The binder covered a surface of the bacterial UPF0235 protein MFFC18_27640 where strands bearing lysines and arginines meet loops containing prolines and glycine.

Target sequence: MSPIRIPIKVVPGASRTQIAGWLGDALKVRVSEPPEKGKANKAVCKLVAGKLGLSADSVQVVGGSTSARKVIEIEGVSASEFEAAFPK

Starting design, a minibinder of 76 residues: SPQQENQELAQELQRLIRLMLEKRRQQQQQGQQQQQQQQSDIDEEDLRDAQQNAQRAIRRGENLRPWVYFYRDFLQ

This is the structural model for those sequences.
Amino acid sequence: MSPIRIPIKVVPGASRTQIAGWLGDALKVRVSEPPEKGKANKAVCKLVAGKLGLSADSVQVVGGSTSARKVIEIEGVSASEFEAAFPK
Amino acid sequence: SPQQENQELAQELQRLIRLMLEKRRQQQQQGQQQQQQQQSDIDEEDLRDAQQNAQRAIRRGENLRPWVYFYRDFLQ
């Protein structure tokens, strides 16, 4: 099974950590961690993996590491399974 | 100088917060139904959190670059 790549838009320093829906083709993700030192990236990966029942290692930021606009790569889930977990 | 750069970043961060507020006000004036996806970009929770994060980061002397870059990218 090939990994999937998902564009996301990250809100760091949020009062609560949550998947906040879709902004067009990008998944909006709030994390309480600050944007520095990879803290937001780690929080995003943990949140998304947890929602999918995957280990945090299954989700990696592969684009936009210092940007609110990121791309994550997810192993162990199909595109259809992802869409079922995060419906548009 | 480091102090001058920090003042410039603080001014830019405050400007981005004002832009978030103005964009939110325009969305409210132009109607809500057509703008649900844009309303999800910057909702009231995000604005409140951004204002608090900016104030805290400036007050505590945090590295302001990551906040500036994230909010600027978010507004685009």

On the target, Lys9, Lys28, Arg30 and Arg69 lay in the strands, alongside Val11, Pro12 and Leu23. The loops contributed Gly13 to Arg16, Pro34 to Glu36, and Ser67 and Ala68. The binder faced them with its third and fourth helices and the loop preceding helix 3. All structures and binding effects here came from computation, not measurement. Each variant was compared with the baseline, the best design up to that point.

Asn53Phe changed a residue in the binder's helix 3 that lay against target Gly13 and hydrogen-bonded to its backbone. The variant came out far behind in the prediction. Phenylalanine only grazed target Pro34, and binder Phe70 and Phe74 lost some packing. The ring could not replace the hydrogen bond, and its bulk probably disturbed the fit.

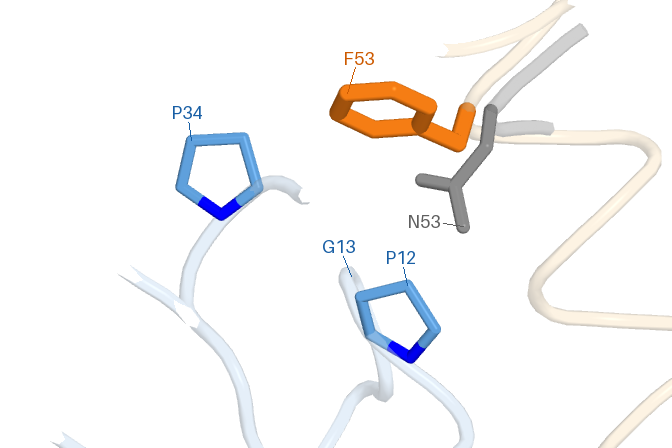
Asn53Phe beside target Pro12, Gly13 and Pro34, with the old side chain gray, the new one orange and target residues blue. Each close-up shows one of several predicted models, with close polar atoms joined by dashes; the text goes by what most predictions agree on, which may be fewer bonds.

Asp73Glu lengthened an acid in helix 4 that hydrogen-bonded to target Ser67 and made a backbone hydrogen bond with target Arg69. The prediction put it level with the baseline. Glutamate kept only faint contact there, suggesting that those bonds contributed little.

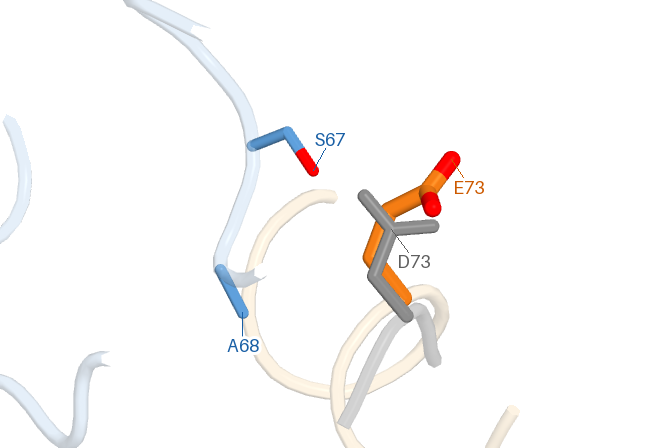
Asp73Glu near target Ser67 and Ala68.

Trp67Asp replaced a helix 4 ring that rested on target Pro12, Gly13, Pro34 and Pro35. This variant fell far behind in the prediction, and the binder could not be placed reliably on the target. Prolines and glycine offer a good seat for a flat aromatic ring, which a small, charged side chain presumably could not fill.

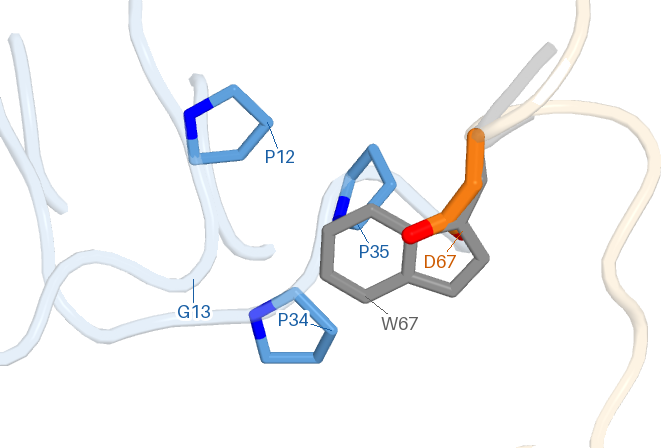
Trp67Asp with target Pro12, Gly13, Pro34 and Pro35.

Ser40Ala removed a hydroxyl from the loop before helix 3, where serine brushed target Leu23 and Lys28. It came out about even. Alanine made the same light contacts, so the hydroxyl seemed dispensable, although binder Asp41 lost its packing against target Leu23.

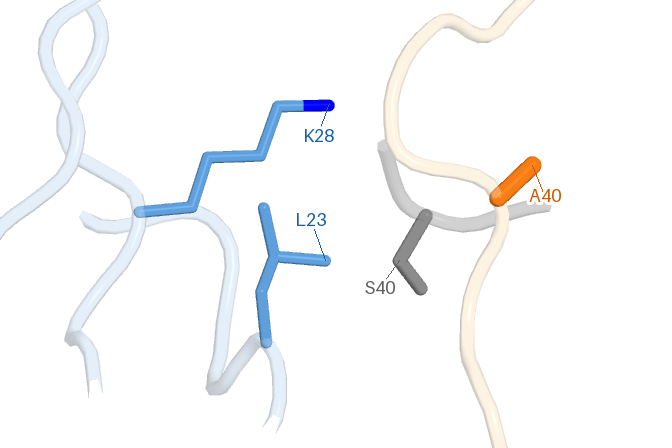
Ser40Ala near target Leu23 and Lys28.

In helix 3, Glu45Gln neutralized a residue that formed salt bridges with target Arg16 and Arg30 and a hydrogen bond with Ser15. Predicted binding hardly moved. Glutamine hydrogen-bonded to target Ser15 and Arg30 and lay against the latter, so the charge appeared to be optional.

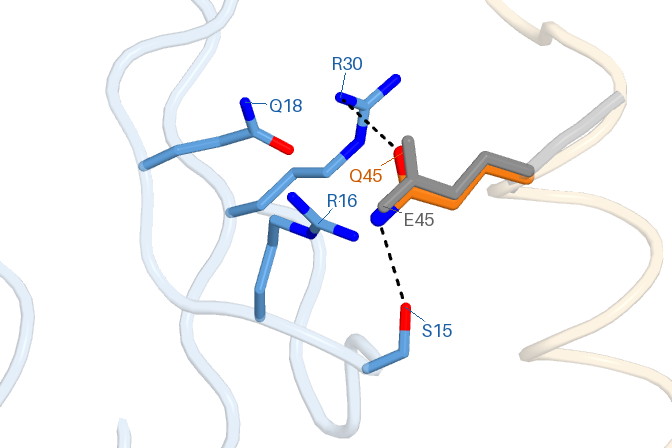
Glu45Gln among target Ser15, Arg16, Gln18 and Arg30.

Glu45Arg reversed the charge of the same glutamate, the partner of target Ser15, Arg16 and Arg30. This too finished level in the prediction. The new arginine sat near both target arginines and hydrogen-bonded to target Gln18, while a few contacts elsewhere lapsed. The new bond may have offset some repulsion, but the contacts did not fully explain the tolerance.

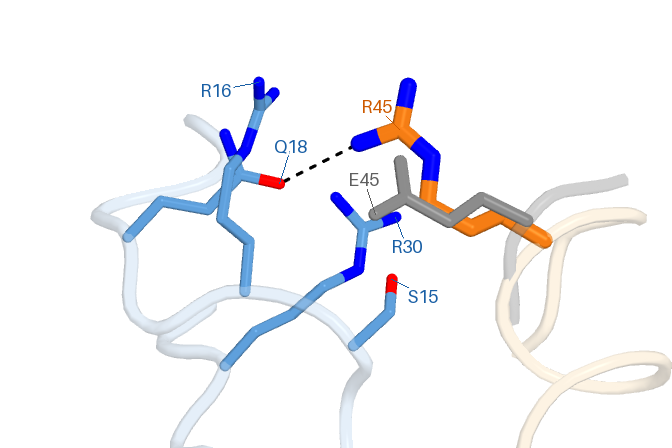
Glu45Arg among target Ser15, Arg16, Gln18 and Arg30.

Phe74Glu put an acid in helix 4, where phenylalanine had lain against target Lys9, Val10, Val11 and Ala68 and made a backbone hydrogen bond with Lys9. The variant came out ahead in the prediction and became the baseline. Glu74 formed a salt bridge with target Lys9, and binder Asp41 gained one with target Arg69. Pairing charges on these basic strands probably outweighed the loss of the ring's packing and of some contacts at binder Glu45, Trp67 and Phe70.

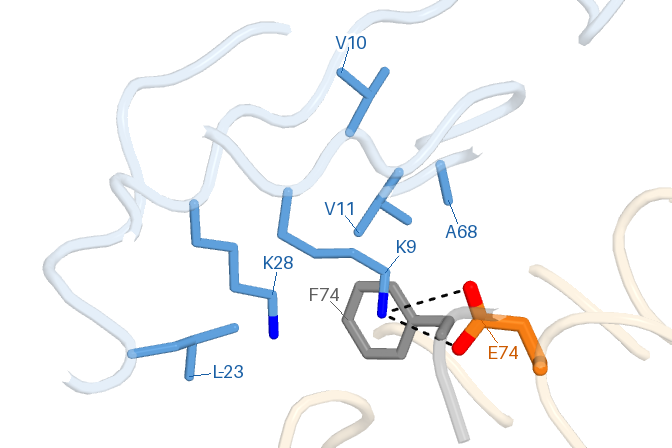
Phe74Glu with target Lys9, Val10, Val11, Leu23, Lys28 and Ala68.

Pro66Arg altered a helix 4 residue that nestled against target Pro35 and Glu36. In the prediction it came out behind. Arginine only skimmed target Pro35 and Lys37 and made no salt bridge with Glu36, while binder Trp67 lost contact with target Gly13. The compact proline may have helped seat the neighboring tryptophan.

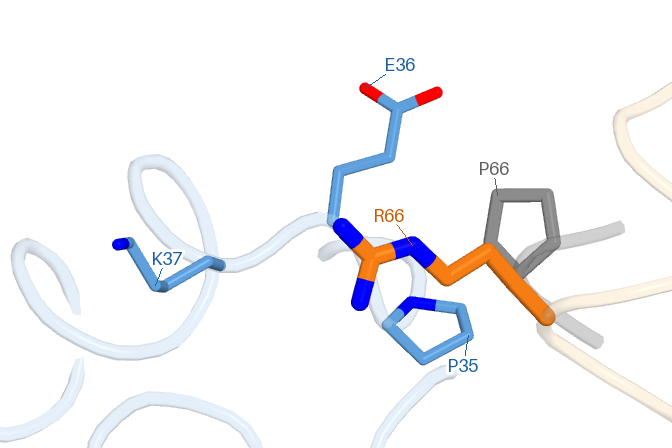
Pro66Arg beside target Pro35, Glu36 and Lys37.

Asp73Leu replaced an aspartate that, in this baseline, only grazed target Ser67. The two designs were predicted to be on a par. Leucine lightly touched target Thr66 and Ser67, apparently too peripheral to bury much nonpolar surface.

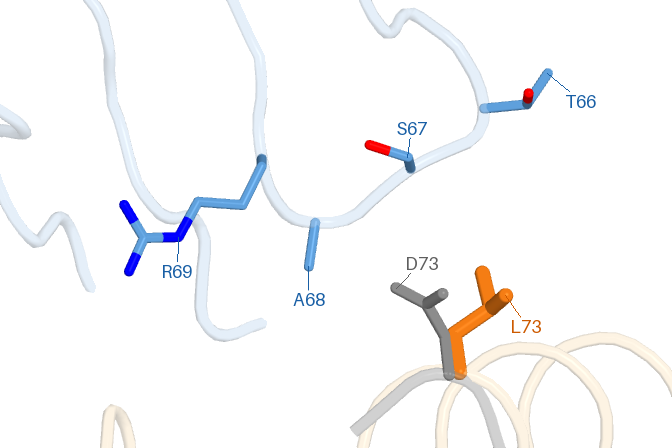
Asp73Leu near target Thr66, Ser67, Ala68 and Arg69.

Gln39His changed a helix 2 residue with no lasting target contact. The prediction was essentially unchanged. Histidine found no partner either, which likely explained the indifference.

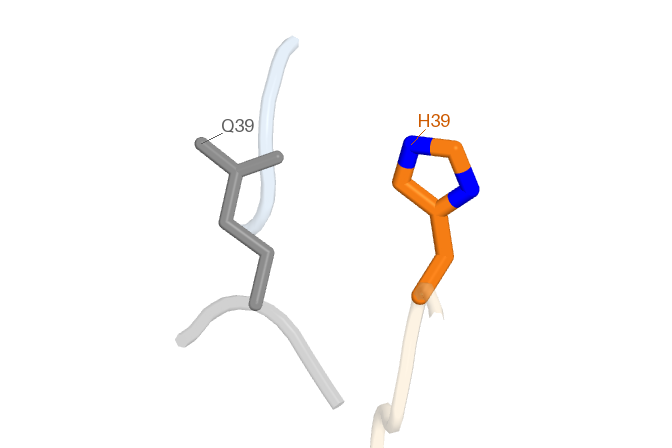
Gln39His, with the old binder laid onto the new pose and no target residue close enough to draw.

Asp43Ser took an acid from the loop before helix 3, where it formed salt bridges with target Lys28 and Arg30. The prediction placed this variant far behind. Serine scarcely reached either residue, and binder Glu45 lost its bridge to target Arg16. Added packing at binder Asp41 and Trp67 did not compensate, suggesting that the basic pair needed a negative charge here.

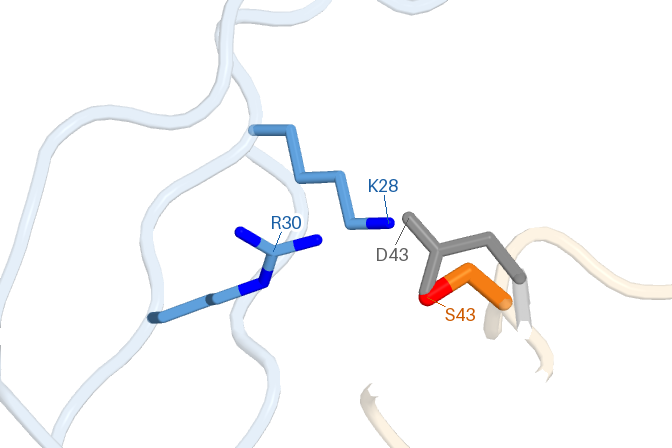
Asp43Ser facing target Lys28 and Arg30.

Asp49Met changed a helix 3 residue that lay against target Ala14 and Ser15, hydrogen-bonding to the serine's side chain and backbone. It came out roughly even. Methionine rested on target Ser15 without those bonds, and binder Glu45 lost its bridge to target Arg16. Surface hydrogen bonds compete with water, so packing may have been a fair exchange.

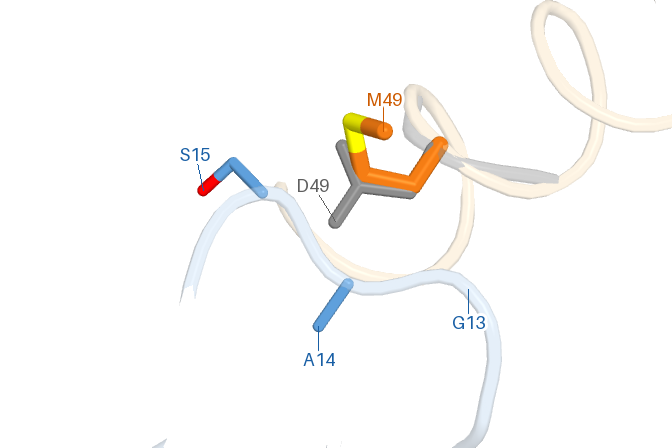
Asp49Met beside target Gly13, Ala14 and Ser15.

Asn63Glu added an acid to the loop before helix 4, where asparagine brushed target Glu36. It neither gained nor lost ground in the prediction. The contact stayed faint, probably too loose for the like charges to matter. Binder Asp41 and Trp67 gained some packing, while Asp49 lost a hydrogen bond to target Ser15.

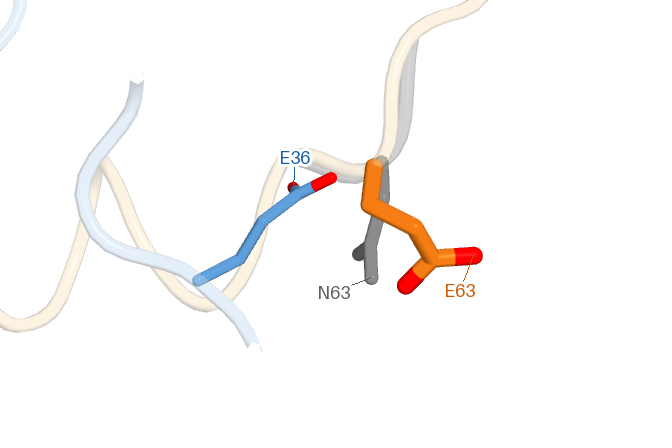
Asn63Glu near target Glu36.

Ile17Tyr enlarged a helix 1 residue that had no consistent contact with the target. The variant came out behind in the prediction. Tyrosine made none either, so the contacts did not explain the result, though the larger ring may have disturbed the binder's own fold.

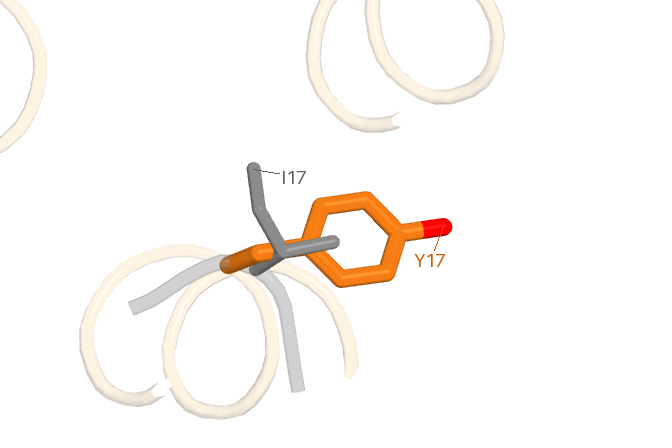
Ile17Tyr, with no target residue close enough to draw.

Ser40Thr added a methyl group to the loop serine, which now just reached target Leu23. The predicted result was a near tie. Threonine kept the same glancing contact and apparently added nothing useful.

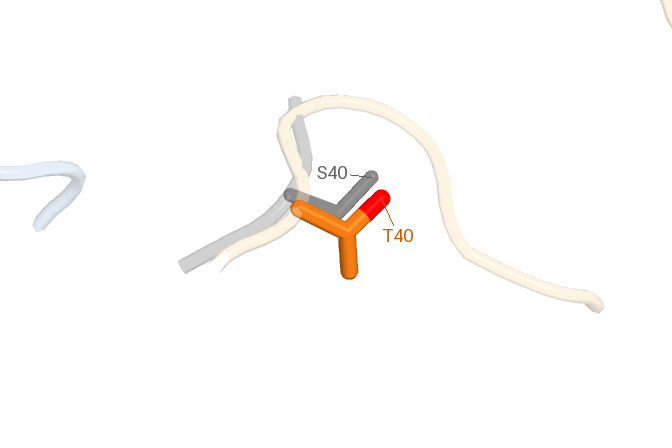
Ser40Thr, with no target residue within drawing range.

Trp67Ser put a small, neutral residue in place of the helix 4 ring covering target Gly13, Pro34 and Pro35. It trailed far behind in the prediction. The new serine only brushed target Pro35, and binder Glu45, Asn53 and Phe70 each lost an interaction, although binder Ile42 now met target Val11. With both serine and aspartate faring badly, the missing ring was a likelier cause than charge.

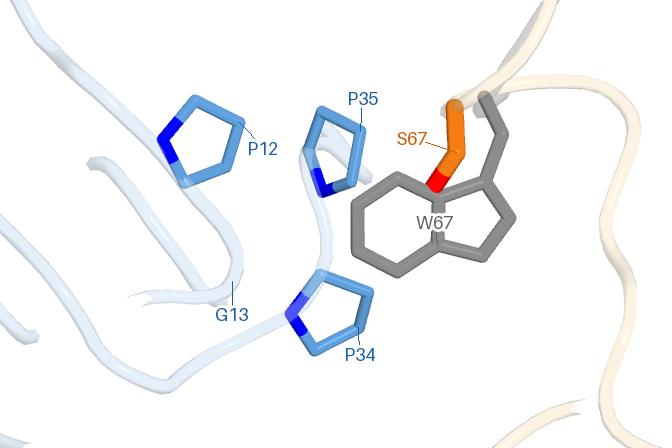
Trp67Ser with target Pro12, Gly13, Pro34 and Pro35.

Asp73Ser shortened the helix 4 aspartate that lightly touched target Ser67. The variant stayed level with the baseline in the prediction. The new serine had no regular target contact, consistent with an edge position where neither charge nor size counted for much.

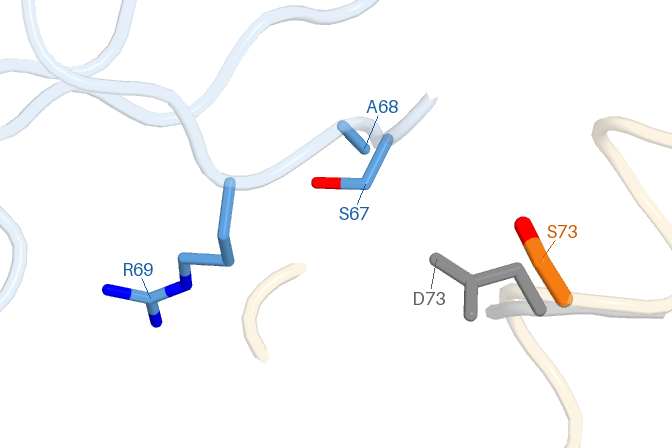
Asp73Ser near target Ser67, Ala68 and Arg69.

Phe70Leu put a smaller nonpolar side chain in helix 4, where the ring contacted target Pro12, Pro35 and Ala68. The prediction put this variant ahead, and it became the baseline. Leucine kept both prolines but gave up target Ala68, and binder Asp41 gained packing against target Lys9. The smaller residue may have let the binder settle more comfortably, though the contacts gave only a weak clue.

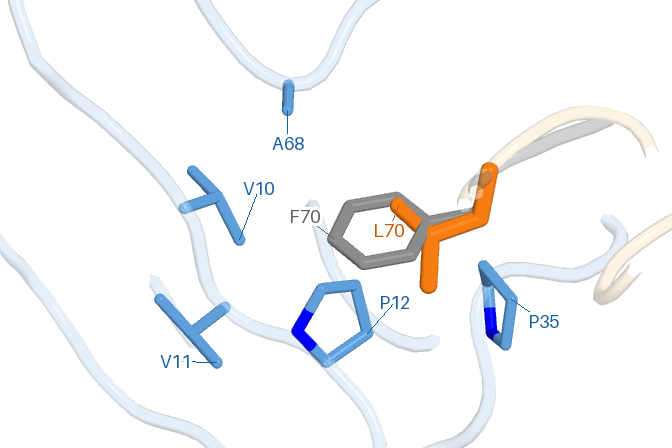
Phe70Leu with target Val10, Val11, Pro12, Pro35 and Ala68.

Ser40Leu placed a larger, nonpolar residue at the loop serine, which by now had no persistent target contact. It came out about even in the prediction and was not kept. Leucine did not engage the target either, a likely reason for the tie, although binder Asp41 lost its packing against target Lys9 and its backbone hydrogen bond with target Lys28.

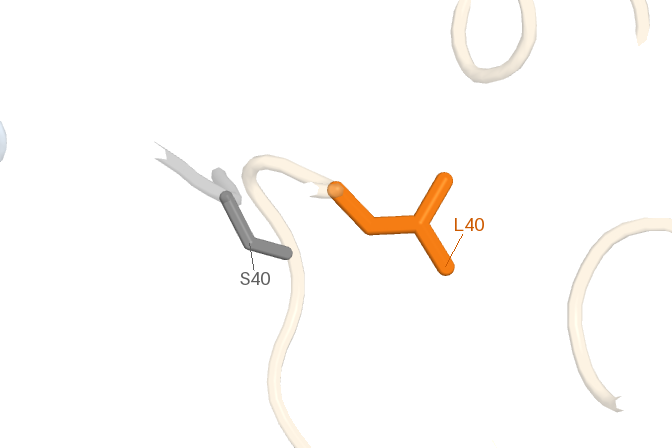
Ser40Leu, with no target residue near enough to show.

The best design carried Phe74Glu and Phe70Leu. It came out far ahead of the starting design in the prediction, with a confidently modelled interface.

Final sequence: SPQQENQELAQELQRLIRLMLEKRRQQQQQGQQQQQQQQSDIDEEDLRDAQQNAQRAIRRGENLRPWVYLYRDELQ

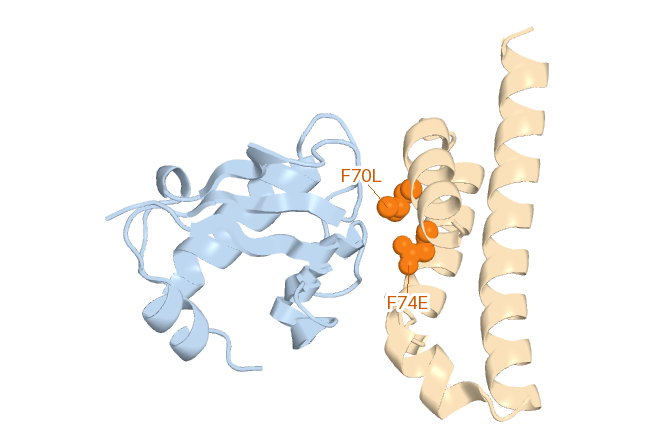
The final complex, with the target pale blue, the binder pale orange and the side chains from Phe70Leu and Phe74Glu as orange spheres.

The predictions favored a binder that brought acids to the target's basic strands and nonpolar side chains to its prolines. Binder Asp43 and Asp46 paired with target Lys28 and Arg30, binder Glu74 with target Lys9, and binder Asp41 with target Lys9 and Arg69. Of these acids, only those at 43 and 74 were tested directly. Over target Pro12, Gly13, Pro34 and Pro35, the preferred binder residues were a broad aromatic tryptophan at 67, a compact proline at 66, leucine rather than phenylalanine at 70, and an asparagine at 53 that could bond to the glycine's backbone.

Binder positions 39, 40, 45, 49, 63 and 73 accepted every substitution tried without benefit, so a modelled salt bridge or hydrogen bond did not by itself mark a residue as essential. The predictions argued against shrinking Trp67, removing the acid at 43, putting a bulky ring at 53 or arginine at 66, and replacing Ile17 with tyrosine, even though it lay outside the interface.